Designing a nanobody against transcription elongation factor Elf1

The target is transcription elongation factor Elf1 from Acidobacteriaceae, and the sequence used here may represent a single domain of the protein. The binding site combines a strand near the N-terminus, neighboring loops and short helical turns, and a long C-terminal helix. All structures and binding outcomes described here are computational predictions, and none comes from an experiment.

Target sequence: MPIDYERMLQYKTPLRCPDCGEQTFQTDAVLLSPSNLVEAECTNCGHPLTEEEIASQVSSITLGALKDMLAQ

Starting nanobody: QVKLEESGGGSVQTGGSLRLTCAASGRTSSIYLMGWFRQAPGKEREFVSGIYSNLSPIGYADSVKGRFTISRDNAKNTVDLQMNSLKPEDTAIYYCAALAVEVDGGSLVVTAYWGQGTQVTVSS

In silico complex, binder last:
Amino acid sequence: MPIDYERMLQYKTPLRCPDCGEQTFQTDAVLLSPSNLVEAECTNCGHPLTEEEIASQVSSITLGALKDMLAQ
Amino acid sequence: QVKLEESGGGSVQTGGSLRLTCAASGRTSSIYLMGWFRQAPGKEREFVSGIYSNLSPIGYADSVKGRFTISRDNAKNTVDLQMNSLKPEDTAIYYCAALAVEVDGGSLVVTAYWGQGTQVTVSS
């Protein structure tokens, strides 16, 4: 039984600013991994993302993805 | 793309042990989390255990705590599930899974990949 296309799930979730809650960030970097978002600034309030804030959101989103994988 | 291949499944008697290995290939640098699910015929899929790229386990299903141990080798891009004190209730197809995390335009993109599964059968 192939697992290719039919079993691959993809979730796209905007990062959220921990200060104001807006979901927009500005960065000049070519973004390939979440660590490239360190110091990216919220376009609403200017809050720069820290490594810890990124890791927290990655952890939360991936746990949600694990729960969705059970529903298949 | 990431490809997952399971190995180590088979048949054993109650009380026996098996070690499952899942090998990841392809764009493995984005893999954040690897783990195991299982599904017996006619039953819902169950999360067994997972492990983060920093080698911290997520946890274990209550039904396997104390008997199963997950481990990960980031250099080999493998995750292992050591299954001890096996019971007939552990009979299932065991699926490796991985979550890759990348960014796109200020969003996190999480992609879930599955292996094809490996059969584990525990007889009385």

Residues are numbered sequentially along each chain, without an antibody numbering scheme. In the starting model, the binder's third complementarity-determining region (CDR3) runs alongside the target's strand. Binder residues Gly106, Leu108, Val110 and Ala112 form backbone hydrogen bonds with target Leu15, Thr13, Tyr11 and Leu9, respectively. Parts of CDR1, CDR3 and the framework meet the target's long helix. Each variant makes one replacement in the binder and is compared with the baseline, the best design up to that point.

The first variant, S107Y in CDR3, is predicted to bind more tightly than the starting design. Serine lies against target Lys12, whereas tyrosine reaches target Thr13, Pro14 and Gln23. Binder Gly106 and Leu108 also gain contacts, although binder Asp104 loses its salt bridge to target Lys12. The larger side chain probably helps by covering more of the strand's end. This variant becomes the baseline.

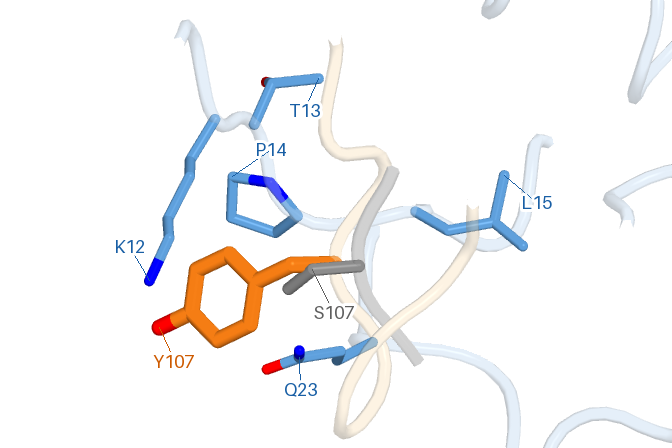
S107Y is shown near target Lys12, Thr13, Pro14 and Gln23, with the old side chain in gray, the new one in orange and target residues in blue. Here and below, any dashes link polar atoms that lie close in one sampled model; the text counts only contacts that most of the models share.

With V109K, two residues farther along CDR3, the nanobody is predicted to bind more weakly. Both side chains touch target Lys12, so the contacts alone do not explain the difference. Placing one positive charge beside another may be unfavorable, and valine's branched side chain generally suits a strand better. Val109 stays.

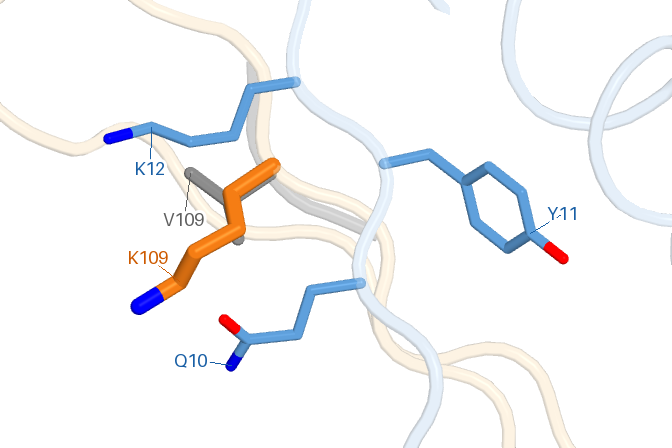
V109K is shown beside target Gln10, Tyr11 and Lys12.

The CDR3 replacement G106L leaves predicted binding about the same. Leucine preserves the backbone hydrogen bond to target Leu15, loses the one to target Gln23 and adds no packing of its own. Elsewhere, the salt bridge from binder Asp104 returns while binder Leu108 loses some contact. These changes may offset one another, and the replacement is not kept.

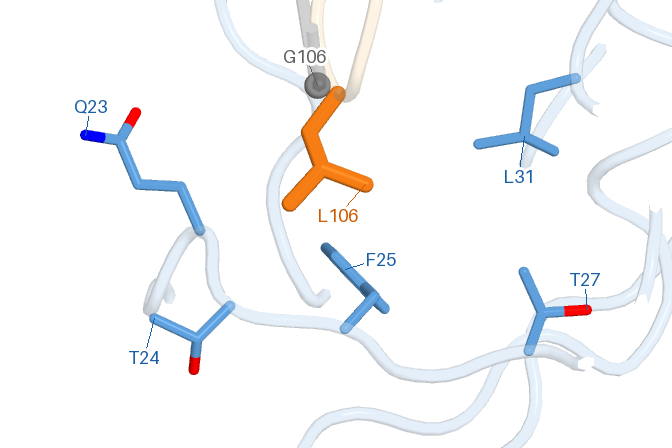
G106L is shown with target Gln23, Phe25, Thr27 and Leu31.

Y113D, at the end of CDR3, is predicted to bind about as tightly as the baseline. Tyrosine rests against target Met8, which the shorter aspartate hardly reaches, and binder Val109 picks up a contact with target Gln10. Since an aromatic ring can give way to a small charged group, the packing on Met8 seems to contribute little. The baseline retains Tyr113.

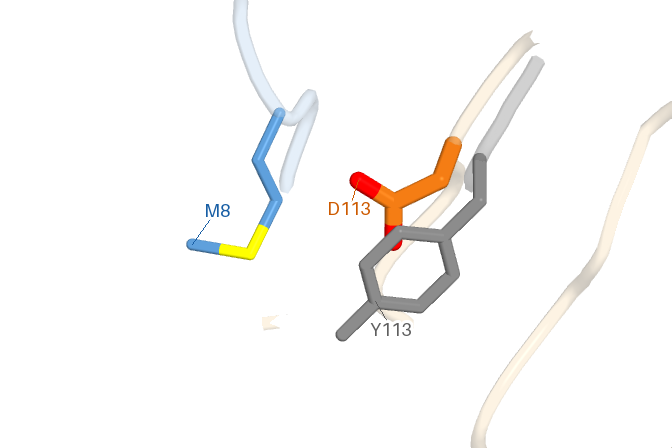
Y113D is shown next to target Met8.

The L108A variant, which shortens a side chain in the paired stretch of CDR3, is predicted to bind more weakly. Leucine sits where several parts of the target meet, touching Thr13, Leu15 and Pro34 as well as Gln57, Val58 and Ile61 of the long helix. Alanine keeps the backbone hydrogen bond to Thr13 but packs only against Leu15. It probably leaves a largely hydrophobic hollow unfilled, a loss that backbone pairing cannot make up. Leu108 is retained.

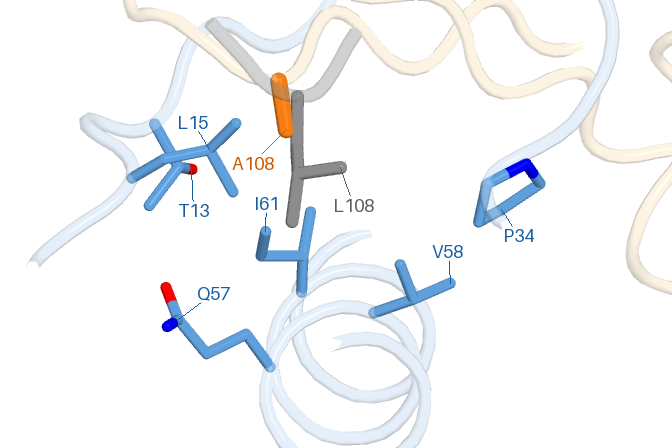
L108A is shown among target Thr13, Leu15, Pro34, Gln57, Val58 and Ile61.

G105L, also in CDR3, makes no appreciable difference to predicted binding. Glycine only grazes target Gln23, Thr27 and Ala29, and leucine does no more. A hydrophobic side chain generally needs a surface to bury itself against, and this one appears to find none. The baseline is unchanged.

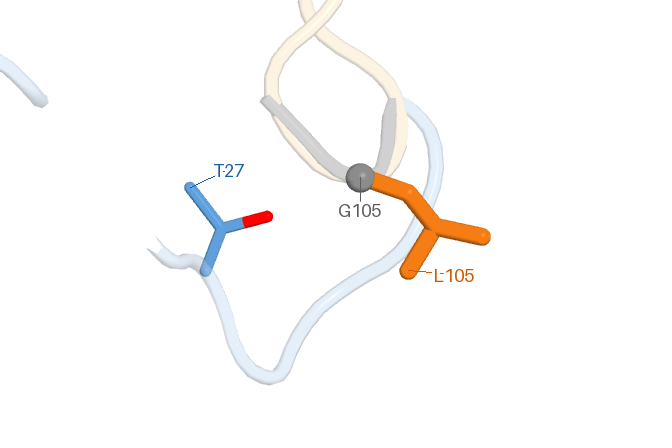
G105L is shown near target Thr27.

A second replacement at position 108, L108K, is predicted to make the nanobody bind far more weakly. No reliable arrangement of the complex emerges, so lysine's contacts cannot be described. The leucine it replaces lies among target Leu15, Pro34, Val58 and Ile61, where a charged group would likely shed water without finding a compensating partner. Together with the alanine result, this suggests that the position needs both bulk and nonpolar character. Leucine stays.

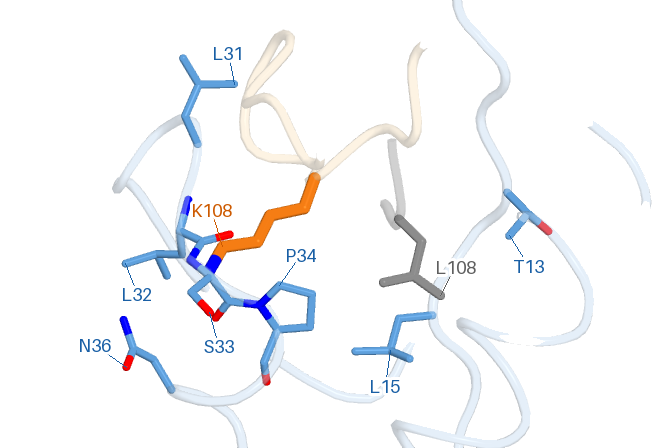
L108K is laid onto the baseline's pose, near target Thr13, Leu15, Leu31, Leu32 and Pro34.

With G106Y in CDR3, the nanobody is predicted to bind more tightly. Glycine offers only backbone hydrogen bonds, to target Leu15 and Gln23. Tyrosine keeps the first of these, packs against target Phe25, Gln26, Thr27, Leu31 and Leu37, and forms a hydrogen bond to the backbone of Thr27. Binder Asp104 regains its salt bridge, while binder Val101 and Leu108 lose contact with target Pro34.

Leucine at position 106 also restored the salt bridge without a predicted benefit, so the gain more plausibly comes from tyrosine's broad ring and hydrogen-bonding hydroxyl. The baseline now carries S107Y and G106Y.

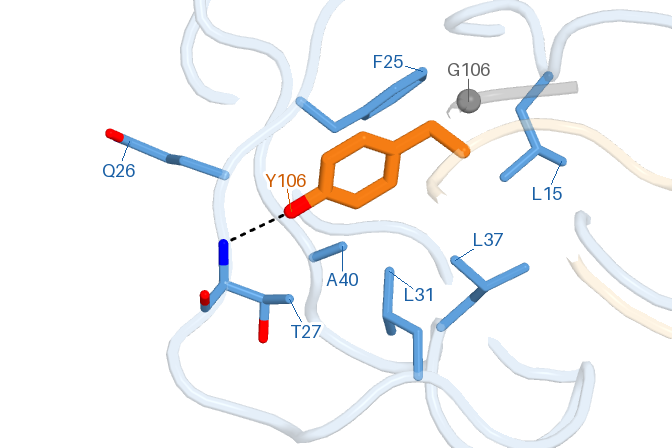
G106Y is shown with target Leu15, Phe25, Gln26, Thr27, Leu31 and Leu37.

A112P, near the end of CDR3, leaves predicted binding essentially unchanged. Alanine forms a backbone hydrogen bond with target Leu9 and touches target Met69. Proline, which has no amide hydrogen to donate, loses the bond but packs against both residues, and binder Thr111 gains packing on target Gln10. The added contact may compensate for the missing bond. Ala112 remains.

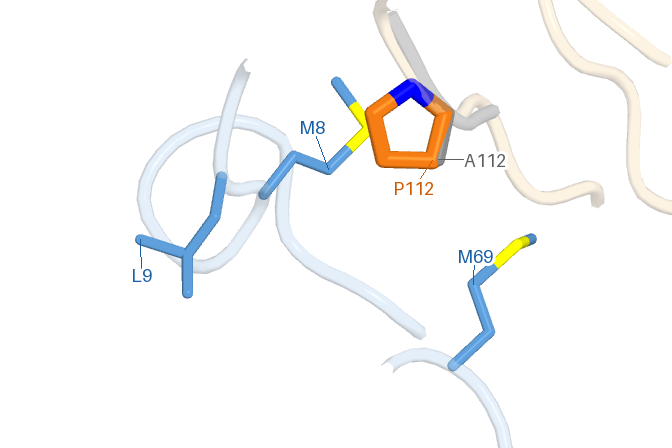
A112P is shown beside target Met8, Leu9 and Met69.

The L99F variant, altered near the start of CDR3, is predicted to bind more tightly. Phenylalanine touches the same residues of the target's long helix as leucine: Thr62, Ala65, Leu66 and Met69. Its ring may cover this mostly nonpolar face more fully. The surroundings also adjust, as binder Trp114 gains packing and a backbone hydrogen bond with target Arg7, binder Leu33 shifts from Leu66 to Thr62, and binder Arg45 loses contacts near the target's two ends. Some of the benefit could therefore be indirect. L99F joins the two tyrosines in the baseline.

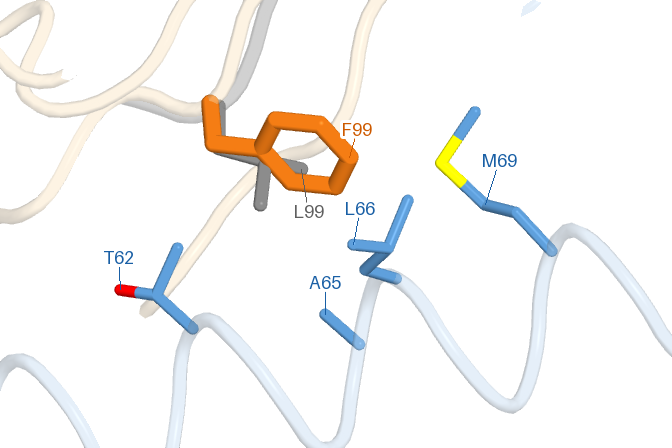
L99F is shown against target Thr62, Ala65, Leu66 and Met69.

On this baseline, the CDR3 variant A112M is predicted to bind more weakly. Methionine retains the backbone hydrogen bond to target Leu9 and reaches target Met69, which alanine no longer touches. However, binder Phe99 loses its packing on Met69, binder Arg45 loses its hydrogen bond to that residue's backbone, and binder Val110 loses contact with target Thr62. Compact proline was tolerated here, albeit before L99F, so the long side chain may be crowding its neighbors. Alanine is kept.

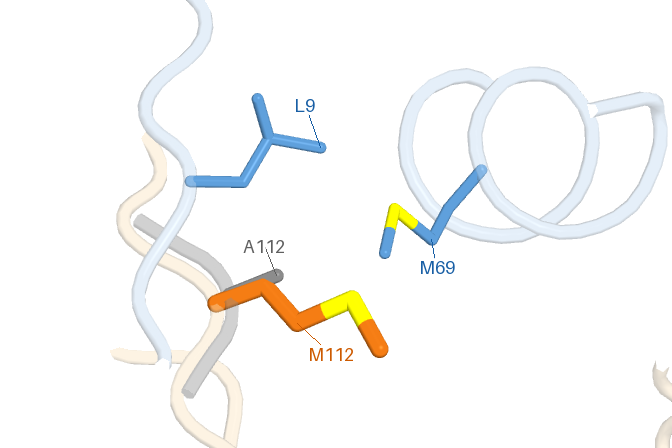
A112M is shown with target Leu9 and Met69.

A97M, at the base of CDR3, gives a nanobody predicted to bind more weakly. Alanine lies against target Met69, whereas methionine loses that contact and only skims target Leu66. New contacts form from binder Tyr32 to target Ser59 and from binder Trp114 to target Tyr5, but the binder's Arg45 and Trp114 lose their hydrogen bonds to target Met69 and Arg7. A small residue here probably lets the helix settle close to the nanobody. Ala97 stays.

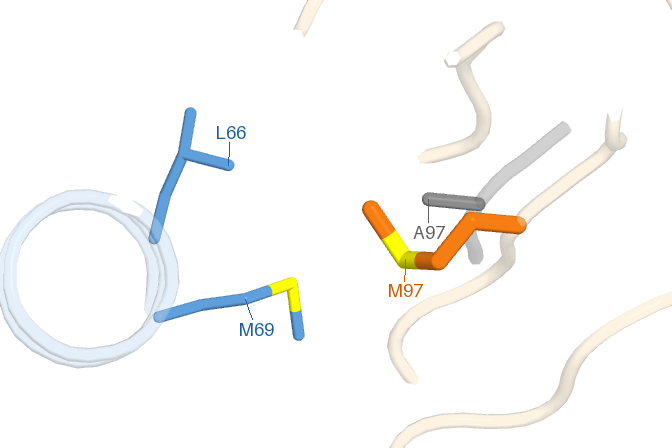
A97M is shown near target Leu66 and Met69.

The V103Q variant, changed in the middle of CDR3, is predicted to bind far more weakly. Valine nestles against target Leu31, Leu32, Ser33, Pro34 and Leu37, while glutamine makes only glancing contact with target Asn36 and Leu37. The effect spreads to binder Tyr106, which loses its packing on target Gln26 and its hydrogen bond to target Thr27. A compact nonpolar side chain appears to suit this leucine-rich patch and may also hold the neighboring tyrosine in place. The baseline keeps Val103.

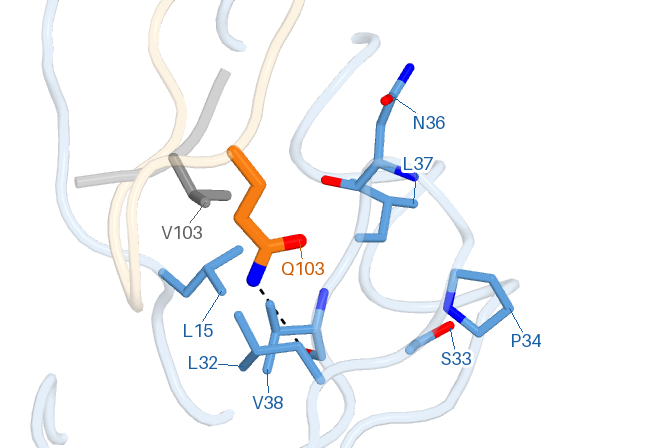
V103Q is shown among target Leu32, Ser33, Pro34, Asn36 and Leu37.

Predicted binding is about the same after the CDR3 replacement Y107Q. Tyrosine in the current baseline touches target Lys12, Thr13 and Pro14, and glutamine maintains the contacts with Thr13 and Pro14. The original serine packed against neither of those, which suggests that reach matters more here than an aromatic ring. Tyr107 is carried forward.

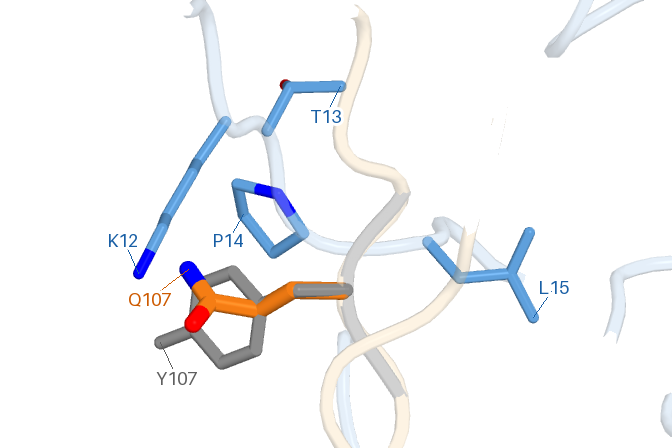
Y107Q is shown alongside target Lys12, Thr13, Pro14 and Leu15.

In CDR1, the L33I variant is predicted to bind more weakly. Leucine and isoleucine both touch target Thr62, and the contacts offer no explanation for the difference. Isoleucine branches closer to the backbone and may fit less comfortably, but this is conjecture. Leu33 is retained.

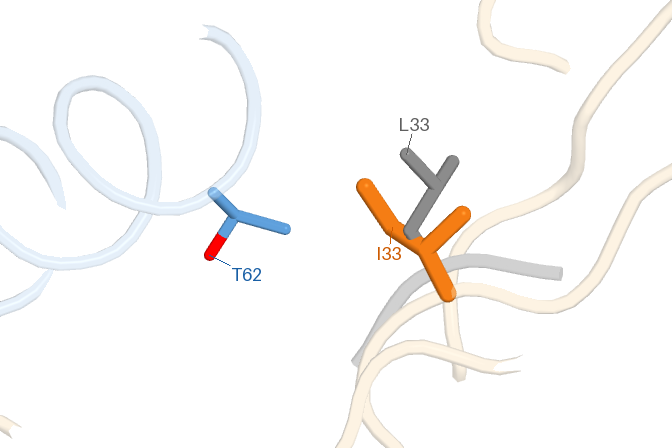
L33I is shown next to target Thr62.

With Y106D in CDR3, the nanobody is predicted to bind far more weakly. Aspartate keeps the backbone hydrogen bond to target Leu15 and engages target Gln23, but it gives up tyrosine's packing on target Phe25, Gln26, Thr27, Leu31 and Leu37, along with the hydrogen bond to Thr27. It is probably too short to span this patch, and its charge is a poor match for the nonpolar residues there. Of the four residues examined at this position, only tyrosine makes these contacts, and it is kept.

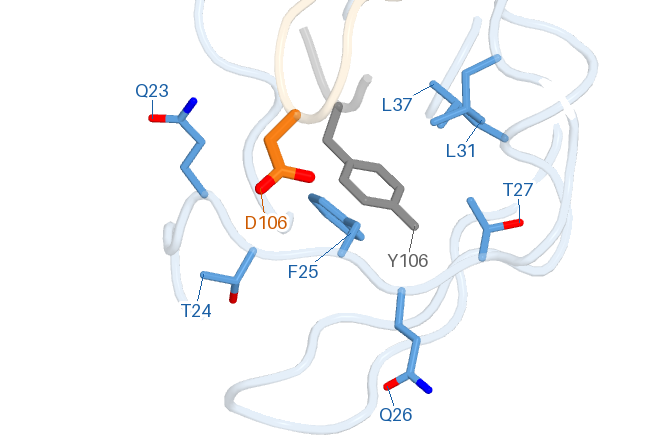
Y106D is shown with target Gln23, Phe25, Gln26, Thr27, Leu31 and Leu37.

The best design overall carries L99F, G106Y and S107Y. It is predicted to bind far more tightly than the starting nanobody, and its interface is modelled with confidence.

Final nanobody: QVKLEESGGGSVQTGGSLRLTCAASGRTSSIYLMGWFRQAPGKEREFVSGIYSNLSPIGYADSVKGRFTISRDNAKNTVDLQMNSLKPEDTAIYYCAAFAVEVDGYYLVVTAYWGQGTQVTVSS

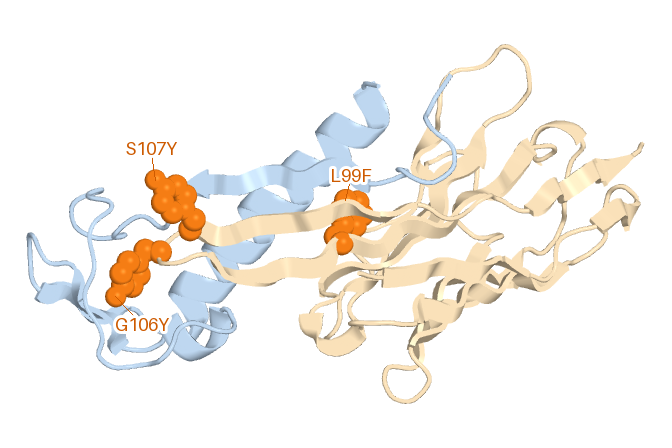
The whole final complex is shown with the target in pale blue, the binder in pale orange and the side chains of L99F, G106Y and S107Y as orange spheres.

For this target, the predictions favor a CDR3 that pairs its backbone with the target's strand and anchors side chains in the nonpolar patches nearby. The clearest anchors are a compact hydrophobic residue at binder position 103, against target Leu31 to Leu37; a tyrosine at 106, with packing and a hydrogen bond around target Thr27; and a leucine at 108, between the strand and the long helix. Phenylalanine is favored over leucine at binder position 99, on that helix, and position 107 does best with a side chain long enough to reach target Thr13 and Pro14, either tyrosine or glutamine.

The predictions disfavor glutamine at binder position 103, aspartate at 106, a small or charged residue at 108, and lysine at 109 beside target Lys12. They also favor leucine over isoleucine at binder position 33 and small residues at 97 and 112, where methionine appears to disturb the interface around target Met69. Binder positions 105 and 113 tolerate the replacements tried. Added bulk is thus predicted to help where it covers available target surface while leaving the main anchors in place.